Side-chain edits to an antibody Fv against cytochrome b-c1 complex subunit 6

The target was cytochrome b-c1 complex subunit 6 from Rhabditida: MSSHKEEPLEADVDQLTQYRERCADHVTEFKSILDECNDRVNSRSNTEETCHQEMADYVHHLDHCAMPKAFASLK

The starting binder was an antibody Fv: VH: EVQLVQSGAEVKKPGSSVKVSCKASGYTLSAFFMHWVRQAPGQSLEWIGYIFPTFNALDYNQKFKNRATLTVDNPTNTAYMELSSLRSEDTAFYYCVNTAGFKYYWGQGTLVTVSS VL: DIQLTQSPSTLSASVGDRVTITCRASESLYKFDENFLTWFQQKPGKAPKLLMYAASNLASGVPSRFSGSGSGTEFTLTISSLQPDDFATYYCQQDLVLSLSFGQGTKVEVK

In silico complex, binder last:
């Protein structure tokens, strides 16, 4: 049985960046939620709220689109 | 080769804490989501939480929010899950999981037994 | 929270049988032209093994007798002709959100 070893994603950061750009339209809802959070936090002078969770949600869906494409192109 | 190697089995008394380690090789751990999941003997899988160090993002299942702590030590490429105030119902296999897009890399599991 | 309910909880079958396992989600898992539903196979003493991703795509190295179907809130895993290696417990899982959730499992056992 023949199998290919998985390569580290760091080995082809440029291709992942390109596929993230192609996937941007896929995640406009999460980008809007992140932007609304950033606007809210930046408009307040006394808040402990951060947008780390909204950023994680955005990255999760962006990379769900991008990583399979980036892995396929490395073949 | 991507591998997640977890620390060995633990036997703990009720009220104590346990800290399970998960050493990653073949990739930089802080650049990806790391989830922790547990499974009591004969039961389903239960999500504990995630951590993504690069974005200072983490979240916990509400059930564990006051008792679980997820951390990553970047120099050693190792993730940790600490669970405090242990009870007998915390007896389970604990898994670290890198979900890397459509790929899933699981640690081998760590049995934590809590008995009086 | 997104809840996943599998049926049946236990299934007795013989080698060669067609096996069907159902997973129902409390809300739609369909978004961005994708269903955020994953299937795992687990044998005693082992970590879960990825079987299907995005509802219908076979993971690398998984035999073609496994197939997945469904969309939205109802999903099915099918084994077209059960083999001895297929006696195991099967879990569905969603990752539409980062707070993952799992079905309660379906144990497929020898009749």
């Amino acid at each position: 049985m023949s199998s290919h070893k998985e390569e580290p994603l760091e080995a082809d950061v440029d291709q992942l960046t390109q596929y993230r750009e192609r996937c941007a339209d896929h995640v406009t809802e999460f980008k809007s939620i992140l932007d609304e959070c950033n606007d809210r936090v930046n408009s307040r002078s006394n808040t402990e709220e951060t947008c780390h969770q909204e950023m994680a949600d955005y990255v999760h869906h962006l990379d769900h689109c991008a990583m399979p494409k980036a892995f396929a192109s490395l073949k | 080769e991507v591998q997640l190697v977890q620390s060995g089995a633990e036997v703990k008394k009720p009220g104590s804490s346990v800290k399970v380690s998960c050493k990653a090789s073949g990739y930089t751990l802080s650049a990806f989501f790391m989830h922790w999941v547990r499974q009591a003997p004969g039961q389903s899988l239960e999500w504990i939480g995630y951590i993504f160090p690069t974005f200072n993002a983490l979240d916990y299942n509400q059930k564990f929010k006051n008792r679980a702590t997820l951390t990553v030590d970047n120099p050693t490429n190792t993730a940790y899950m600490e669970l405090s105030s242990l009870r007998s119902e915390d007896t389970a296999f604990y898994y670290c999981v890198n979900t890397a897009g459509f790929k899933y890399y699981w640690g081998q599991g760590t049995l934590v037994t809590v008995s009086s | 929270d997104i809840q996943l309910t599998q049926s049946p909880s236990t299934l007795s079958a013989s080698v060669g049988d067609r096996v069907t396992i159902t997973c129902r989600a409390s809300e739609s898992l369909y978004k961005f032209d994708e269903n955020f539903l994953t299937w795992f196979q687990q044998k005693p003493g082992k970590a879960p093994k990825l079987l299907m991703y995005a509802a219908s795509n076979l993971a690398s190295g998984v035999p073609s007798r496994f197939s997945g179907s469904g969309s939205g809130t109802e999903f099915t895993l099918t084994i077209s002709s059960l083999q001895p290696d297929d006696f195991a417990t099967y879990y569905c899982q969603q990752d539409l959100v980062l707070s993952l959730s799992f079905g309660q499992g379906t144990k497929v056992e020898v009749k």

The site was largely helical. The heavy chain covered target His52 to His60, the hydrophobic group of Met67, Pro68 and Phe71, and the N-terminal residues Glu6 and Leu9. The light chain met target Glu29, Phe30, Ala56, His60, His61 and His64. Binder residues are labelled heavy or light and numbered sequentially along each chain; all others belong to the target.

All structures and binding changes here were computed by a model, not measured. Each design was built on the template, the best binder up to that point, and replaced it only when predicted to bind better.

For the design with heavy p.Phe33Trp and light p.Leu98Phe, predicted binding deteriorated. Heavy Phe33 in CDR-H1 had rested against target Ala56, Val59 and His60, and light Leu98 in CDR-L3 shared Ala56 and His60 with it. The model could not place the variant reliably. Enlarging both side chains may have crowded this stretch of helix.

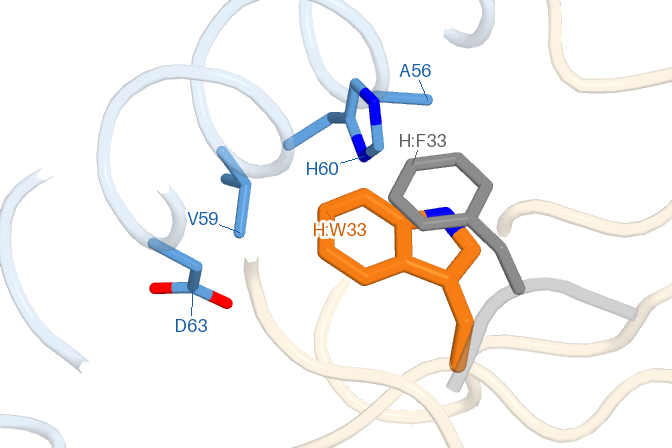
Heavy p.Phe33Trp beside target Ala56, Val59, His60 and Asp63, with the old side chain gray, the new one orange and the target's residues blue. These views use one predicted model apiece and draw its polar contacts as dashes; the discussion ignores those that don't recur across predictions.

Modelled binding after heavy p.Lys103Ser and light p.Phe36Ala was on par with the template's. Heavy position 103 in CDR-H3 lost its salt bridge to target Glu6 and only grazed Met67, while light position 36 in CDR-L1 lost His61 and His64. Light Glu34 also lost its hydrogen bond to His64. Heavy Phe102 gained contact with that histidine, perhaps compensating in part.

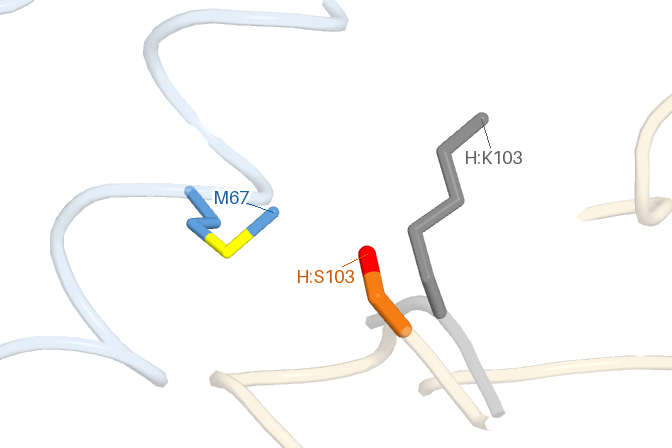
Heavy p.Lys103Ser with target Met67, the old binder laid onto the new pose.

In predicted binding, heavy p.Phe55Trp and p.Ala57Leu left the binder level with the template. In CDR-H2, tryptophan covered target Met55 and Val59 as phenylalanine had, and leucine reached beyond His52 to Met55 and Ala56. However, heavy Tyr50 lost Ala56 and heavy Asn56 lost His52, so the added bulk apparently just redistributed contact.

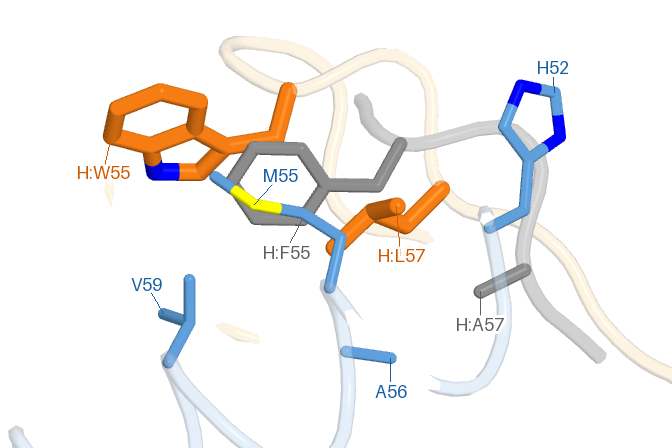
Heavy p.Phe55Trp and p.Ala57Leu with target His52, Met55, Ala56 and Val59.

Heavy p.Tyr50Phe left the computed hold on the target about as it was. Removing the hydroxyl from this CDR-H2 residue removed its hydrogen bond to target Gln53, but the ring stayed against Ala56. The bond seemed to contribute little, as is common when water can serve either partner equally well.

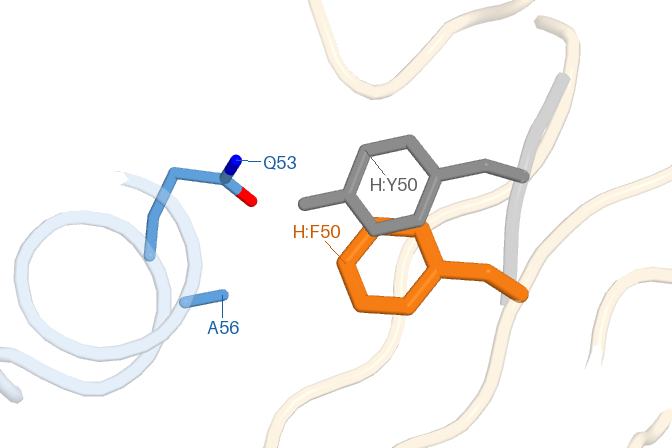
Heavy p.Tyr50Phe with target Gln53 and Ala56.

Once heavy p.Leu58Gly and light p.Asp95Asn were made, the predicted interaction was undermined. Heavy Leu58 in CDR-H2 had made no lasting contact, whereas light Asp95 in CDR-L3 had hydrogen-bonded to target His64 and, through a backbone bond, to His60. No dependable pose emerged. Losing the charge beside the histidines could have been responsible, but so could a CDR-H2 made more flexible by glycine.

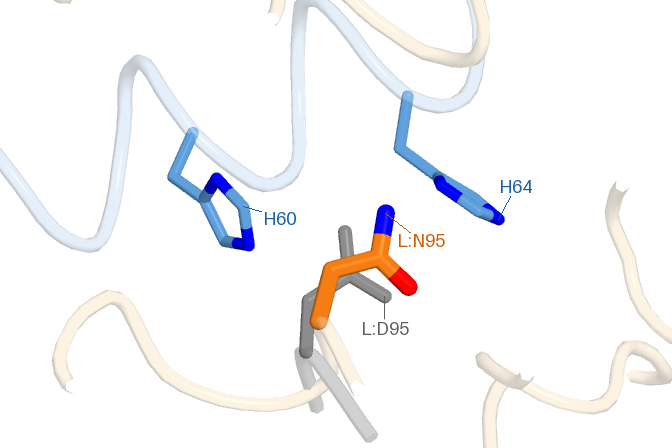
Light p.Asp95Asn with target His60 and His64.

For the design with heavy p.Phe32Tyr, heavy p.Phe102Ile and light p.Leu98Phe, binding was predicted to worsen. Heavy Phe32 had touched target Leu9 and Met67, heavy Phe102 had lain across Met67, Pro68 and Phe71, and light Leu98 had met Ala56 and His60. The variant's position was uncertain. Isoleucine may have covered the hydrophobic patch less well than a flat ring, though the recurring light Phe98 was equally suspect.

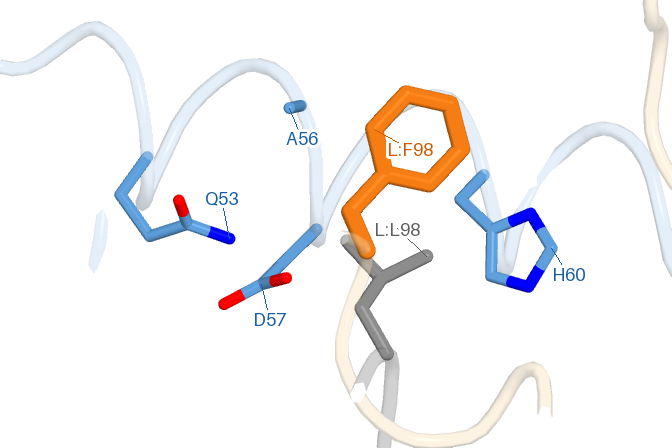
Light p.Leu98Phe with target Gln53, Ala56, Asp57 and His60.

Computed binding after heavy p.Tyr50Gln was worse than the template's. The contacts with target Gln53 and Ala56 could no longer be assessed, because the model settled on no pose. Glutamine can form hydrogen bonds but has no ring. Since phenylalanine had been tolerated here, the aromatic body probably mattered more than the polar tip.

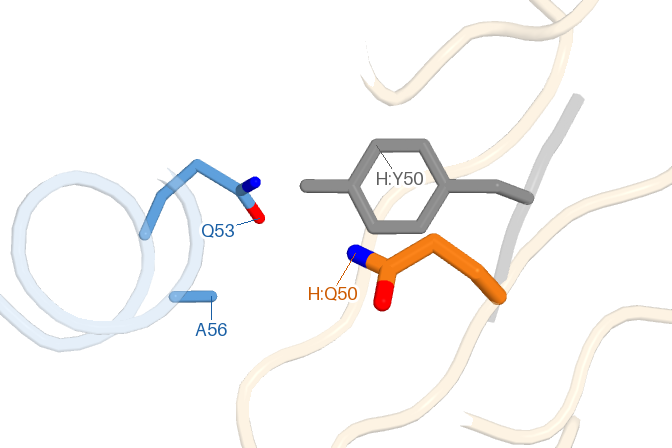
Heavy p.Tyr50Gln with target Gln53 and Ala56.

In modelled binding, heavy p.Asp59Asn and p.Gly101Phe put the binder on par with the template. Heavy position 59 skimmed target Gln53 before and after. Heavy position 101 in CDR-H3 went from brushing Met67 to pressing against Met67 and Phe71, and heavy Phe102 gained His64. The pose shifted, however, and accommodating the new ring may have offset its benefit.

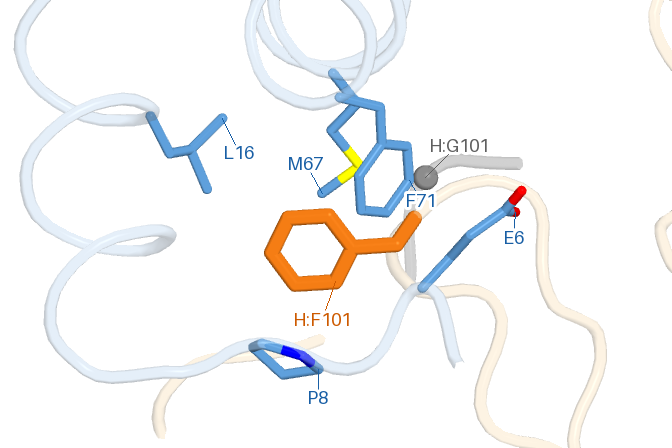
Heavy p.Gly101Phe with target Leu16, Met67 and Phe71, the old binder laid onto the new pose.

Heavy p.Tyr105His left the predicted grip essentially unchanged. Tyrosine at this CDR-H3 position had lain against target Glu6 and hydrogen-bonded to it, while histidine kept no consistent contact. As with the earlier loss of the salt bridge, Glu6 appeared to be a dispensable partner.

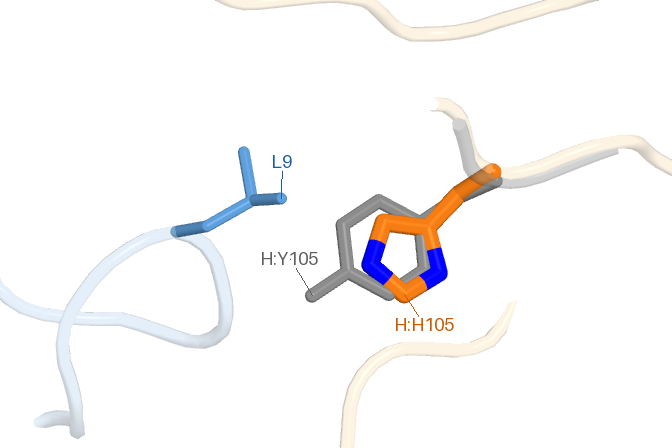
Heavy p.Tyr105His with target Leu9, the old binder laid onto the new pose.

Once light p.Lys31Leu was made, the modelled interaction was strengthened, and this design became the template. The CDR-L1 residue exchanged a salt bridge with target Glu29 for nonpolar contact with Phe30. Light Phe32 gained Val27, heavy Phe102 gained His64 and heavy Lys103 gained Met67, although heavy Phe32 lost Met67 and light Glu34 lost its bond to His64. Covering an aromatic surface was plausibly worth more than pairing charges, which must shed water to meet.

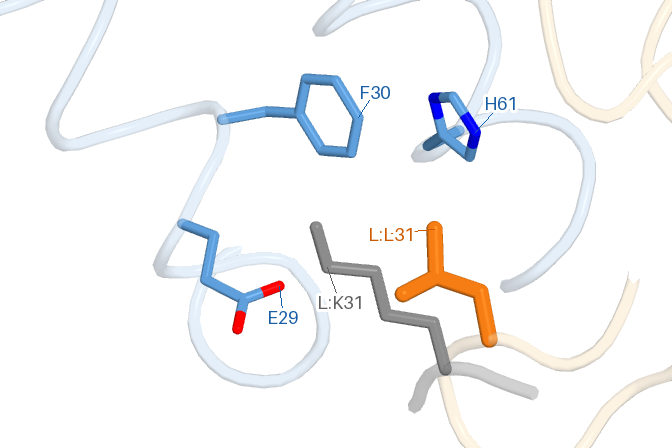
Light p.Lys31Leu with target Glu29, Phe30 and His61.

For the design with heavy p.Phe102Leu and light p.Leu98Lys, computed binding deteriorated. Heavy Phe102 had been lying against target His64 and Pro68, and light Leu98 against Ala56 and His60. The model found no convincing arrangement. Losing the ring or putting a charge into a nonpolar contact could each have explained this.

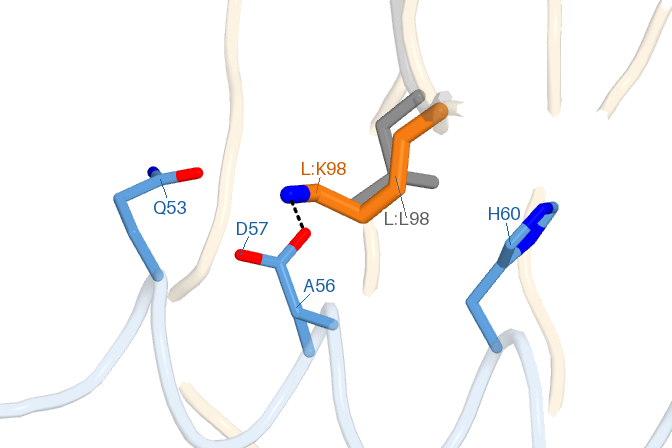
Light p.Leu98Lys with target Gln53, Ala56, Asp57 and His60.

Predicted binding after heavy p.Thr28Gln, p.Phe33Asn and p.Ala57Tyr was far worse than the template's, and the pose was unresolved. Heavy Thr28 had made no regular contact. Asparagine removed the ring that had covered target Ala56, Val59 and His60, while tyrosine added considerable bulk where alanine had met His52. Losing the ring was a plausible cause, but these edits were not separated.

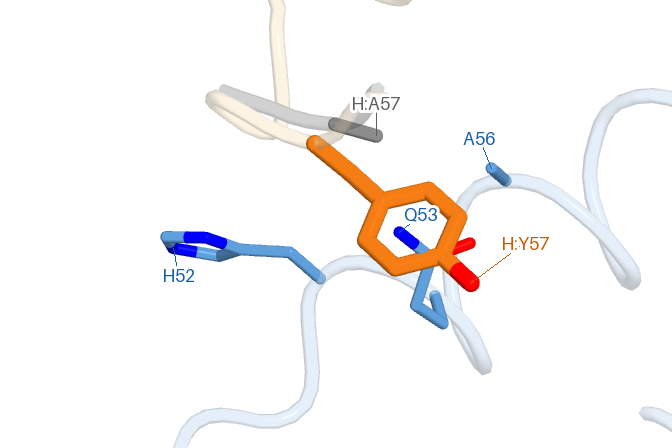
Heavy p.Ala57Tyr with target His52, Gln53 and Ala56, the variant laid onto the earlier design's pose.

In computed binding, heavy p.Asn56Asp left the binder comparable to the template. Aspartate kept both the contact with target His52 and the backbone hydrogen bond to it, and light Glu34 recovered its bond to His64. A backbone bond can survive a side-chain swap, which may explain why this similarly shaped residue was tolerated.

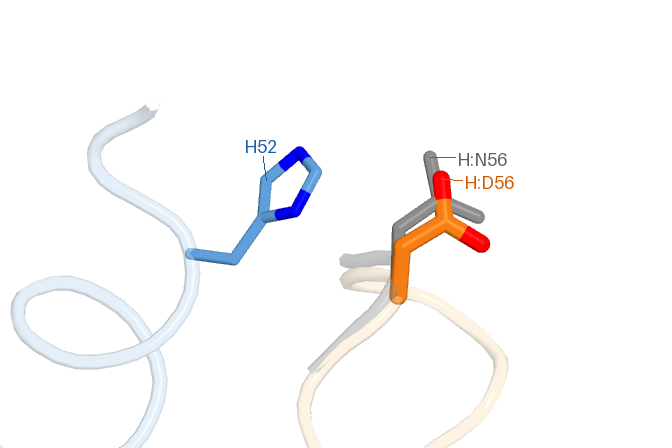
Heavy p.Asn56Asp with target His52.

Heavy p.Gly101Ser and p.Lys103Leu left the predicted hold tighter, and both entered the template. Glycine had only skirted target Asp63 and His64, whereas serine sat against His64 and Met67. Leucine retained lysine's contact with Met67 and added Phe71. Between them, heavy Phe102 moved from His64 to Met67 and Phe71, and light Glu34 bonded to His64 again. CDR-H3 now seemed better matched to the hydrophobic patch, though this design could not divide the credit.

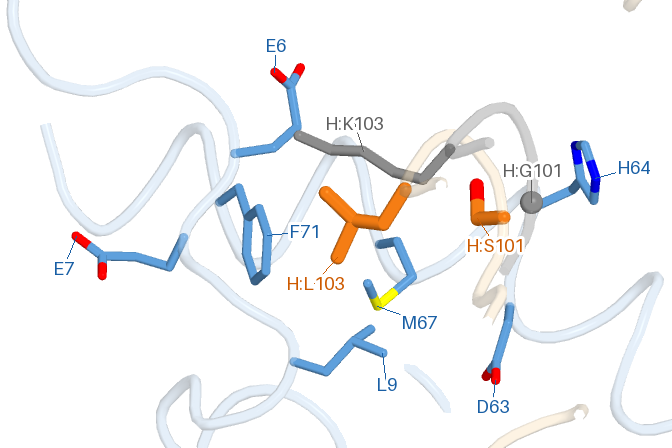
Heavy p.Gly101Ser and p.Lys103Leu with target Asp63, His64, Met67 and Phe71.

Once heavy p.Ala31Tyr, p.Phe32Leu and p.Phe52Tyr were made, the computed interaction was strengthened, and all were carried forward. Heavy Ala31 in CDR-H1 had made no stable contact, but tyrosine reached target Val13, Leu16 and Met67. Heavy position 32 stayed clear of the target, and heavy Tyr52 only brushed Arg20 and Val59. Heavy Asp59 gained contact with Gln53 as heavy Tyr50 lost its bond there, and heavy Asn56 and Ser101 lost some packing. The newly covered nonpolar surface offered a likely explanation, although no edit was isolated.

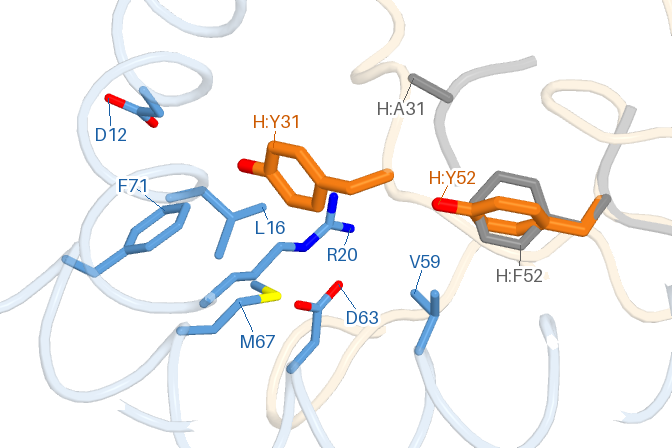
Heavy p.Ala31Tyr and p.Phe52Tyr with target Leu16, Arg20, Val59 and Met67, the old binder laid onto the new pose.

For the design with heavy p.Tyr27His and light p.Leu98Trp, predicted binding deteriorated sharply, and no trustworthy pose remained. Heavy Tyr27 in CDR-H1 had only just reached target Pro8, though it might also have supported its own loop. Tryptophan may have been too large for the place that light Leu98 had occupied against Ala56 and His60.

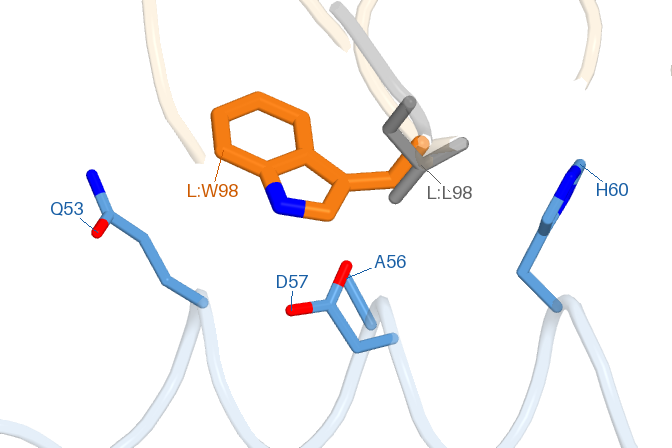
Light p.Leu98Trp with target Gln53, Ala56, Asp57 and His60.

Modelled binding after heavy p.Tyr31Phe and p.Ala57Pro was on par with the template's. Phenylalanine kept target Leu16 and Met67 but lost Val13, suggesting that the hydroxyl was not essential. Proline kept His52 and added Ala56. Backbone bonds from heavy Asn56 to His52 and heavy Leu58 to Gln53 disappeared, while heavy Tyr50 regained its bond to Gln53 and heavy Ser101 its contact with His64. These exchanges apparently balanced.

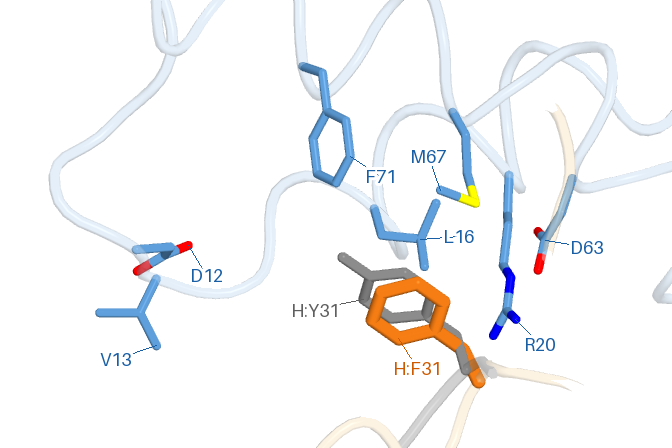
Heavy p.Tyr31Phe with target Val13, Leu16, Arg20 and Met67.

In predicted binding, heavy p.Ser101Gly made the binder far inferior to the template. Serine had nestled against target Met67, whereas glycine merely grazed Asp63, His64 and Met67. Heavy Asp59 lost Gln53 and light Phe32 lost its backbone bond to His26, while heavy Tyr31, Tyr52 and Ala100 gained contacts. These changes did not fully explain so large a drop. Serine may have steadied CDR-H3 in this template without the displacement seen earlier with phenylalanine.

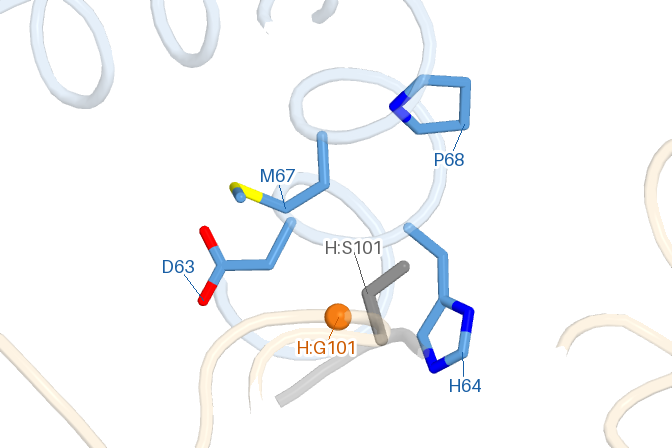
Heavy p.Ser101Gly with target Asp63, His64, Met67 and Pro68.

The best design overall carried light p.Lys31Leu and heavy p.Ala31Tyr, p.Phe32Leu, p.Phe52Tyr, p.Gly101Ser and p.Lys103Leu. It was predicted to bind far better than the starting Fv, with moderate confidence in the modelled interface.

Its sequence was: VH: EVQLVQSGAEVKKPGSSVKVSCKASGYTLSYLFMHWVRQAPGQSLEWIGYIYPTFNALDYNQKFKNRATLTVDNPTNTAYMELSSLRSEDTAFYYCVNTASFLYYWGQGTLVTVSS VL: DIQLTQSPSTLSASVGDRVTITCRASESLYLFDENFLTWFQQKPGKAPKLLMYAASNLASGVPSRFSGSGSGTEFTLTISSLQPDDFATYYCQQDLVLSLSFGQGTKVEVK

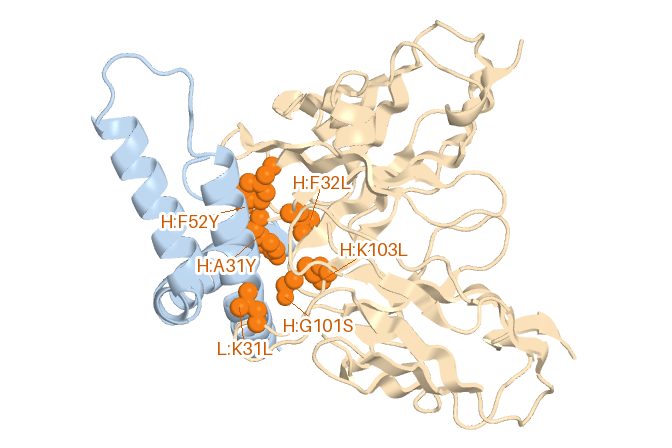
The final complex, with the target pale blue, the binder pale orange and the side chains that differ from the start as orange spheres.

The predictions favored nonpolar coverage of this target. Around target Met67, Pro68 and Phe71, that meant an aromatic ring at heavy 102 and leucine at heavy 103, with serine rather than glycine at heavy 101. A ring at heavy 31 extended the coverage to Leu16, and leucine at light 31 joined light Phe32 against Phe30. Of these choices, only heavy Ser101 and light Leu31 were tested singly.

Along target His52 to His64, the predictions favored keeping heavy Phe33, a ring at heavy 50, light Leu98, and light Asp95 beside the histidines. Heavy positions 55 to 57 accepted some variation, and the polar side-chain bonds to Glu6, Glu29 and Gln53 appeared expendable. The clearest edits to avoid were glutamine at heavy 50 and a return to glycine at heavy 101. Replacing heavy Phe33, heavy Phe102 or light Asp95, or giving light 98 an aromatic or charged side chain, also accompanied weaker predicted binding, though always alongside other edits.